# Designing a nanobody against an inhibitor I9 domain-containing protein

The target is an inhibitor I9 domain-containing protein from Agaricomycetes.

Target sequence: MPNKYIVVFKDDVTQEQIDEYARNVDQNGGQVTNRYTDVLKGFAAQITDTQLQTFQSLQGEGIIDYVGVFWASAFGDLHR

Starting nanobody, numbered sequentially along the chain: QVQLVESGGGLVQAGGSLRLSCAASGSILRNNAMGWYRQAPGKQRELVATIDNGGIINYADSVKGRFTISRDNAKNTVYLQMNSLKPEDTAVYYCRHIDWTEEYASSYWGQGTQVTVSS

Predicted complex (target, then binder):
Amino acid sequence: MPNKYIVVFKDDVTQEQIDEYARNVDQNGGQVTNRYTDVLKGFAAQITDTQLQTFQSLQGEGIIDYVGVFWASAFGDLHR
Amino acid sequence: QVQLVESGGGLVQAGGSLRLSCAASGSILRNNAMGWYRQAPGKQRELVATIDNGGIINYADSVKGRFTISRDNAKNTVYLQMNSLKPEDTAVYYCRHIDWTEEYASSYWGQGTQVTVSS
Repeated sequence: MPNKYIVVFKDDVTQEQIDEYARNVDQNGGQVTNRYTDVLKGFAAQITDTQLQTFQSLQGEGIIDYVGVFWASAFGDLHR
Repeated sequence: QVQLVESGGGLVQAGGSLRLSCAASGSILRNNAMGWYRQAPGKQRELVATIDNGGIINYADSVKGRFTISRDNAKNTVYLQMNSLKPEDTAVYYCRHIDWTEEYASSYWGQGTQVTVSS
């Protein structure tokens, strides 16, 4: 069962590029579960280990700002 | 509603070291990351280093081997140890807190701390 991650792209990455990566996730064994278009650009997705390695390789000097593990909350985010 | 307090900036000679701190307070979500960005005059803000709540770390290539990010989860504080500083590292350094839920993702920025590296 693939783990869920947030994938955040750098501000200069176009929405068209982000959408292409999102489609690639869906087509290659993952599942995009939400898209973020306001404060941060990116998506949440269940992704394979191979897809995770690809996104991690794009951090730093690549197009990805941040990749983070999506932890389930026992009480949800309403306890913030 | 996350508040960030940065400290540790200053003036240092090339080759020297500084340690930045950033304490986060307020509504801290389980899903979060903290990090450092910097902006030199006339340039865009760029990533320096990030660390998430699971300890995954990322560095910009220009600082690898010289800067170390670390996190104290009990204090909600992130640190940046900057060694072997170069004049090119001169910038305002901003702390960033990113959090996310299934419904939204948010970003919070500190006010910045000046780092100046003289030759």

All structures and binding effects here are computed, not measured in a lab.

## 1. E102W and E103R

Compared with the starting design, our first template, the predicted outcome for E102W with E103R is a large loss. In the binder's CDR3, E102 forms a salt bridge with target K4, packs against F70 and hydrogen-bonds to N34 through its backbone. E103 only grazes target N34 and Y36.

The mutant has no reliable pose. Losing the salt bridge is a plausible cause, but the two substitutions can't be separated.

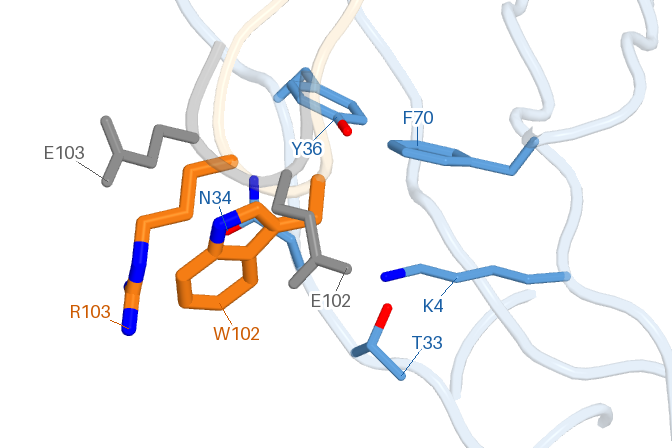
E102W and E103R laid onto the template's pose near target K4, N34 and F70, with old side chains gray, new ones orange and target residues blue. Only one of the repeated predictions is pictured each time, with dashes for its possible hydrogen bonds; a bond that most other predictions lack is treated as absent in the text.

## 2. L29I

Predicted affinity is essentially unaltered by L29I. The CDR1 leucine rests against R80 at the target's C-terminus, while isoleucine finds no consistent partner. That contact appears to be dispensable, and the template stays as it is.

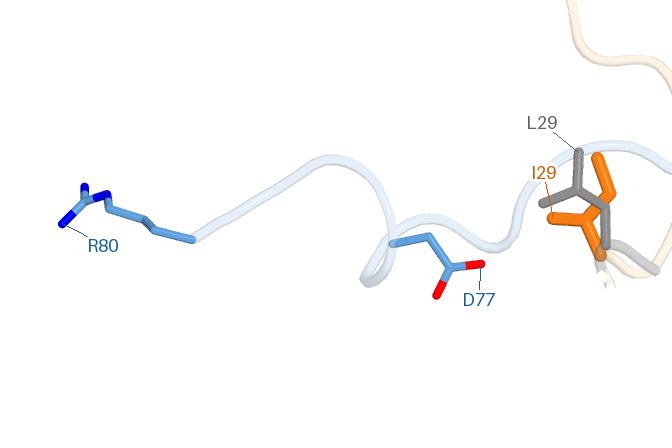
L29I beside target D77 and R80.

## 3. S27G and I98M

Together, S27G and I98M give an improved binder in the predictions. Position 27 in CDR1 makes no lasting contact as either serine or glycine. In CDR3, I98 only brushes target L40, whereas M98 packs against target Y66.

Methionine is long and flexible, and its sulfur sits well against aromatic rings. That makes it a tempting explanation, though neither substitution is tested alone. Both go into the template.

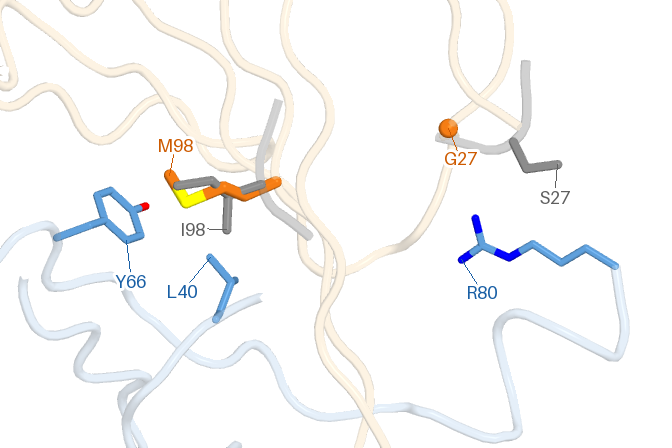
I98M and S27G, shown with target L40, Y66 and R80.

## 4. W100V and E102D

The mutant carrying W100V and E102D is predicted to lose much of its affinity. In the template's CDR3, W100 lies against target I6, Y66 and F70, while E102 reaches target K4.

Valine offers far less hydrophobic surface than tryptophan, and aspartate holds its charge on a shorter arm than glutamate. No dependable pose emerges, and either change could be responsible.

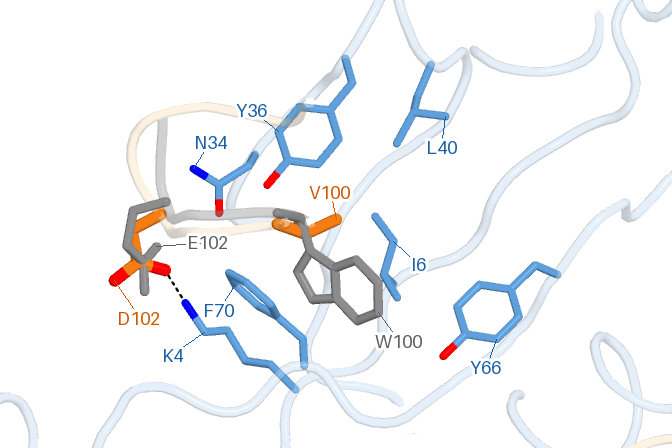
W100V and E102D with target K4, I6, Y66 and F70.

## 5. E102R

Against the template, E102R comes out as a large predicted loss. Arginine keeps the backbone hydrogen bond to target N34 and the packing on F70, but trades the salt bridge with K4 for one with D77. Binder L29 and T101 also pick up contacts with target L78 and D77, respectively.

These additions evidently don't compensate. The likely problem is charge: the substitution removes the partner of target K4 and brings a positive group into its neighborhood.

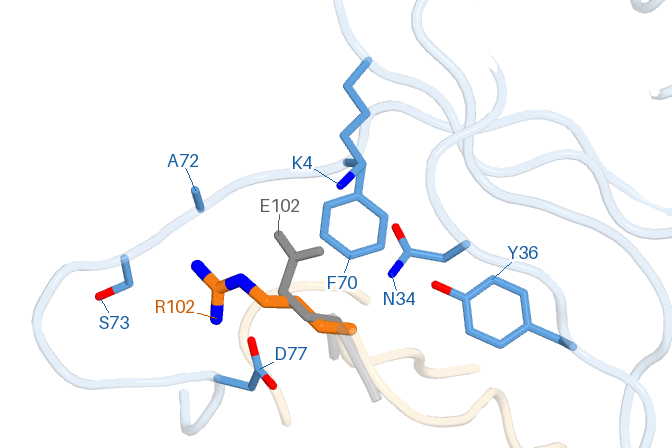
E102R with target K4, N34, F70 and D77.

## 6. W100L

Expected affinity is severely compromised by W100L. The tryptophan's contacts with target I6, Y66 and F70 give way to a complex with no trustworthy pose. Leucine is hydrophobic too, so greasiness alone seems insufficient. This patch probably needs the broad, flat face of the indole ring.

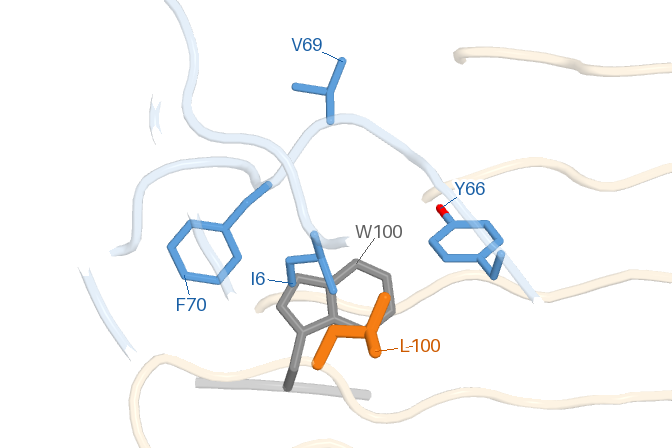
W100L with target I6, Y66, V69 and F70.

## 7. N58R

N58R yields a better binder by prediction. In the current template, this CDR2 asparagine makes only glancing contact with target Q59 and V67. Arginine packs against Q59, presumably because its longer side chain spans the gap more easily. R58 joins the template.

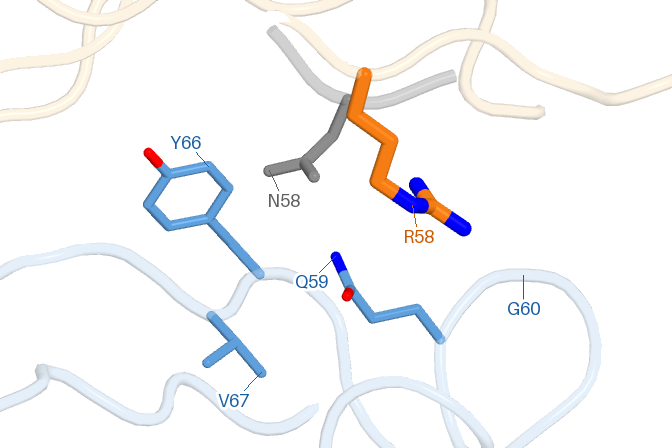
N58R near target Q59, G60 and V67.

## 8. R58K

The R58K mutant keeps about the same predicted affinity. Where arginine packs against target Q59, lysine donates a hydrogen bond to the backbone of target V67. Both are long and positively charged, and either way of reaching the target seems to serve. The template retains arginine.

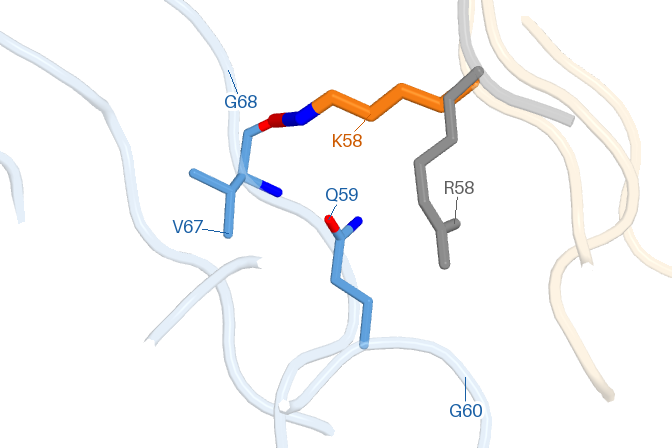
R58K with target Q59, V67 and G68.

## 9. W100L and E102H

For W100L combined with E102H, the computed result is a large loss. The binder gives up both the indole that covers target I6, Y66 and F70 and the carboxylate that pairs with target K4, and it settles into no convincing pose. W100L is already very damaging alone, so this says little about histidine at 102.

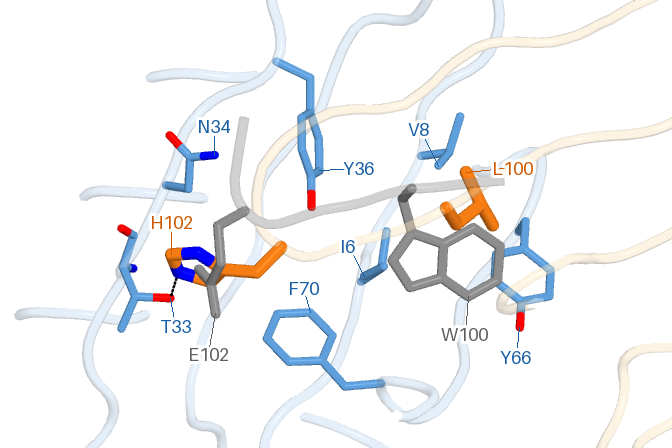
W100L and E102H with target I6, N34, Y66 and F70.

## 10. W100V

With W100V alone, modelled affinity is badly compromised. Valine still touches target I6 and F70, but it contacts Y36 in place of Y66, and the pose shifts. In CDR1, R30 loses its packing on target W71, while N31 loses both its contact with F70 and its hydrogen bond to the W71 backbone.

The large side chain at 100 therefore seems to help position the whole binder. This substitution could also account for the fourth mutant's result, leaving the effect of E102D unknown.

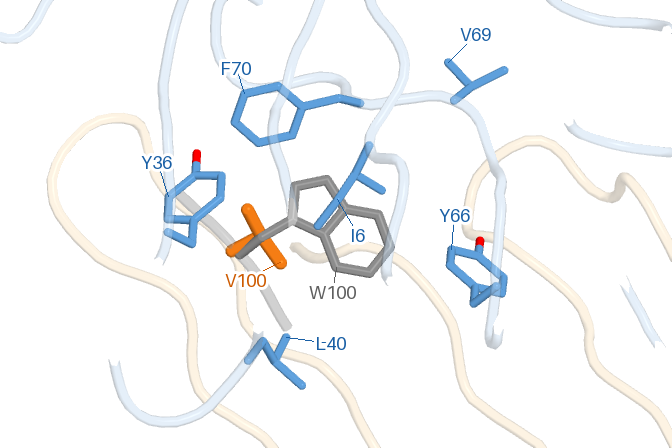
W100V with target I6, Y36, Y66 and F70.

## 11. W100H

W100H gives an impaired binder in the predictions, though the drop is milder than with leucine or valine. Histidine keeps target I6 and F70, adds packing on G68 and hydrogen-bonds to the backbone of V69, but loses Y66. Elsewhere, binder R30 and N31 stop packing on target W71, and E102 comes off F70.

A flat ring with a hydrogen-bond donor may mimic part of tryptophan while being too small to cover the whole patch.

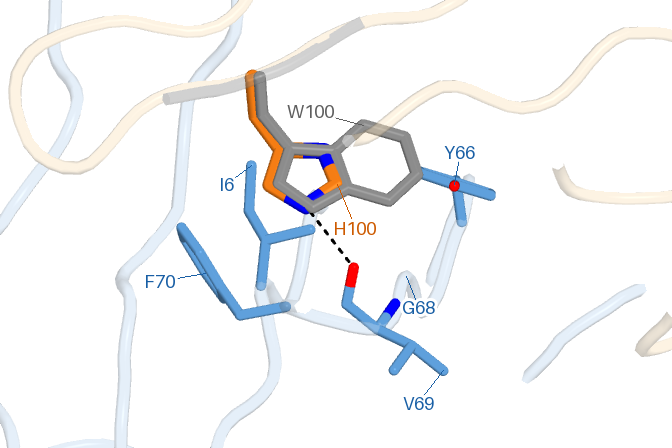
W100H with target I6, Y66, G68, V69 and F70.

## 12. R58G

The R58G mutant is predicted to lose affinity. Without a side chain, position 58 gives up target Q59 and finds nothing in its place. The pose shifts, and binder framework residue Y37 comes to pack on target D65.

Since arginine and lysine both suit this position better than asparagine or glycine, reach seems to matter, perhaps along with positive charge.

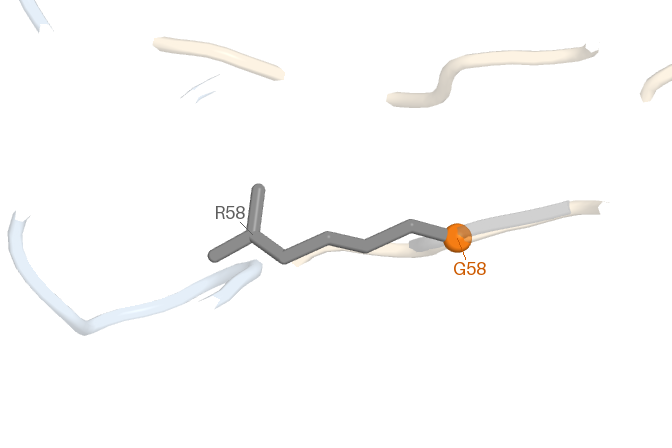
R58G, with the old binder laid onto the new pose and no target residue near enough to draw.

## 13. D99E

Relative to the template, D99E is a predicted gain. Neither aspartate nor glutamate at this CDR3 position holds a contact with the target. Next door, however, W100 now packs on target G68 and hydrogen-bonds to the V69 backbone. Meanwhile, binder N31 stops packing on target W71, and E102 on F70.

The extra methylene may let the loop seat its tryptophan better, but the contacts alone don't settle the cause. E99 is carried forward.

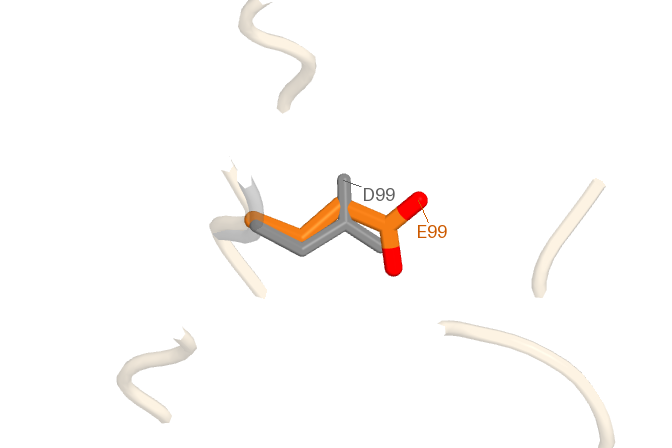
D99E, with no target residue close enough to be drawn.

## 14. N31V

Computed affinity is reduced by N31V. The CDR1 asparagine packs against target F70 and hydrogen-bonds to the backbone of W71. Valine has no polar side-chain group and keeps neither contact. Binder R58 also loses target Q59, and W100 loses its hydrogen bond to V69.

Despite the aromatic neighbors, this spot appears to favor a polar residue that can engage the target's backbone.

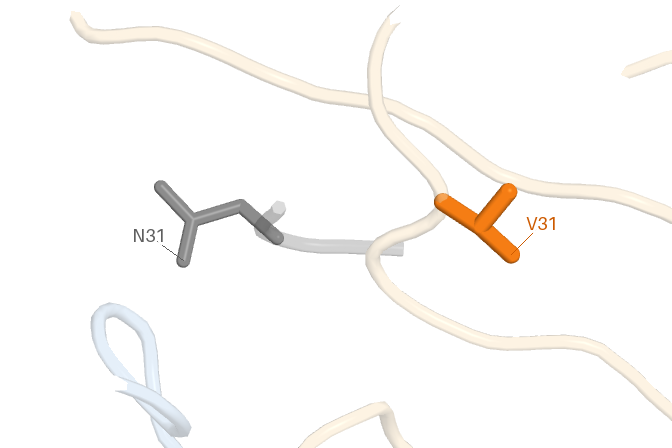
N31V, with the old binder laid onto the new pose and no target residue within drawing range.

## 15. E103L

E103L makes an equivalent binder, as far as the predictions can tell. Glutamate and leucine both just skim target N34 and Y36, so the charge here seems to matter little. That points toward E102W as the trouble in the first mutant, although arginine at 103 is never tested alone. The template keeps E103.

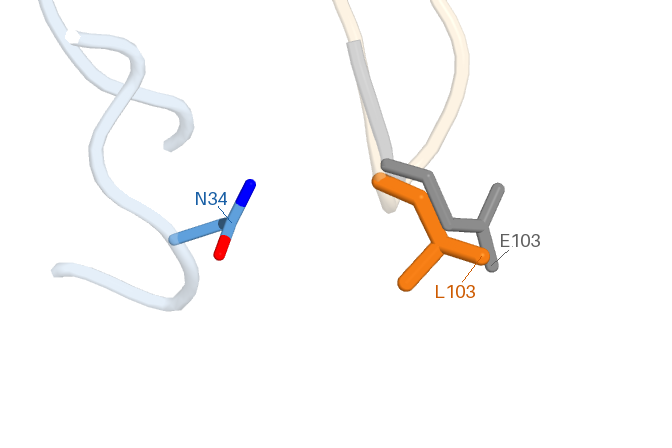
E103L beside target N34.

## 16. D52L

The D52L mutant is expected to lose affinity. In the template, this CDR2 aspartate both packs against target W71 and hydrogen-bonds to it. Leucine cannot make that bond and packs on target G68 instead. Binder N53 gains contact with W71, but I56 loses it, and A33 comes away from target Y66.

The polar link to W71 probably helps hold the neighboring residues in place, and D52 stays.

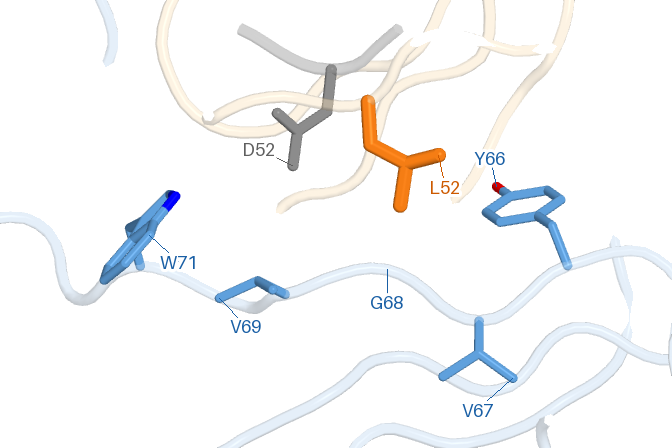
D52L with target Y66, G68 and W71.

## What this target wants from a binder

The best design carries S27G, N58R, I98M and D99E. It is predicted to bind far better than the starting nanobody, with moderate confidence in the modelled interface.

Final sequence: QVQLVESGGGLVQAGGSLRLSCAASGGILRNNAMGWYRQAPGKQRELVATIDNGGIIRYADSVKGRFTISRDNAKNTVYLQMNSLKPEDTAVYYCRHMEWTEEYASSYWGQGTQVTVSS

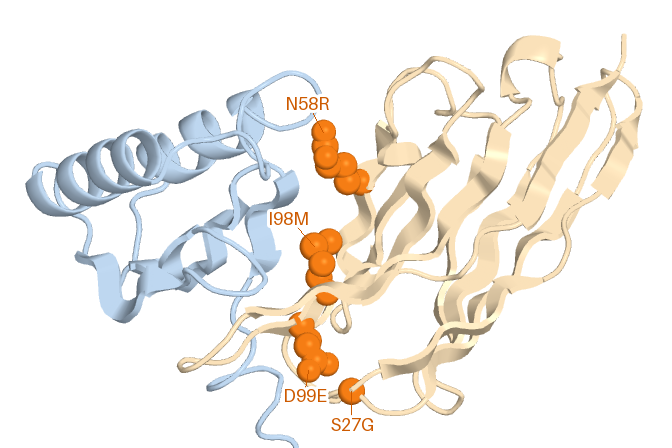
The final complex, with the target pale blue, the binder pale orange and side chains that differ from the start as orange spheres.

Above all, the predictions favor two residues in the binder's CDR3. Position 100 needs a large, flat aromatic, with tryptophan covering target I6, Y66, G68 and F70 and hydrogen-bonding to the V69 backbone. Position 102 does best as glutamate, paired with target K4.

Around them, the predictions favor polar side chains at binder N31 and D52, both hydrogen-bonded to target W71, and a long, basic residue at 58. Glutamate is preferred to aspartate at 99, apparently for indirect reasons. M98 adds packing on target Y66, though its benefit is only seen alongside G27. The binder's R96 salt bridge to target D65, the T101 backbone bond to Y36, and the packing of A105 and S107 on L40 appear in both the starting and final designs but are untested.

Binder positions 29 and 103 tolerate the single substitutions tried. The changes to avoid, by these predictions, are shrinking W100, reversing the charge at 102, removing the side chain at 58, and replacing N31 or D52 with aliphatic residues.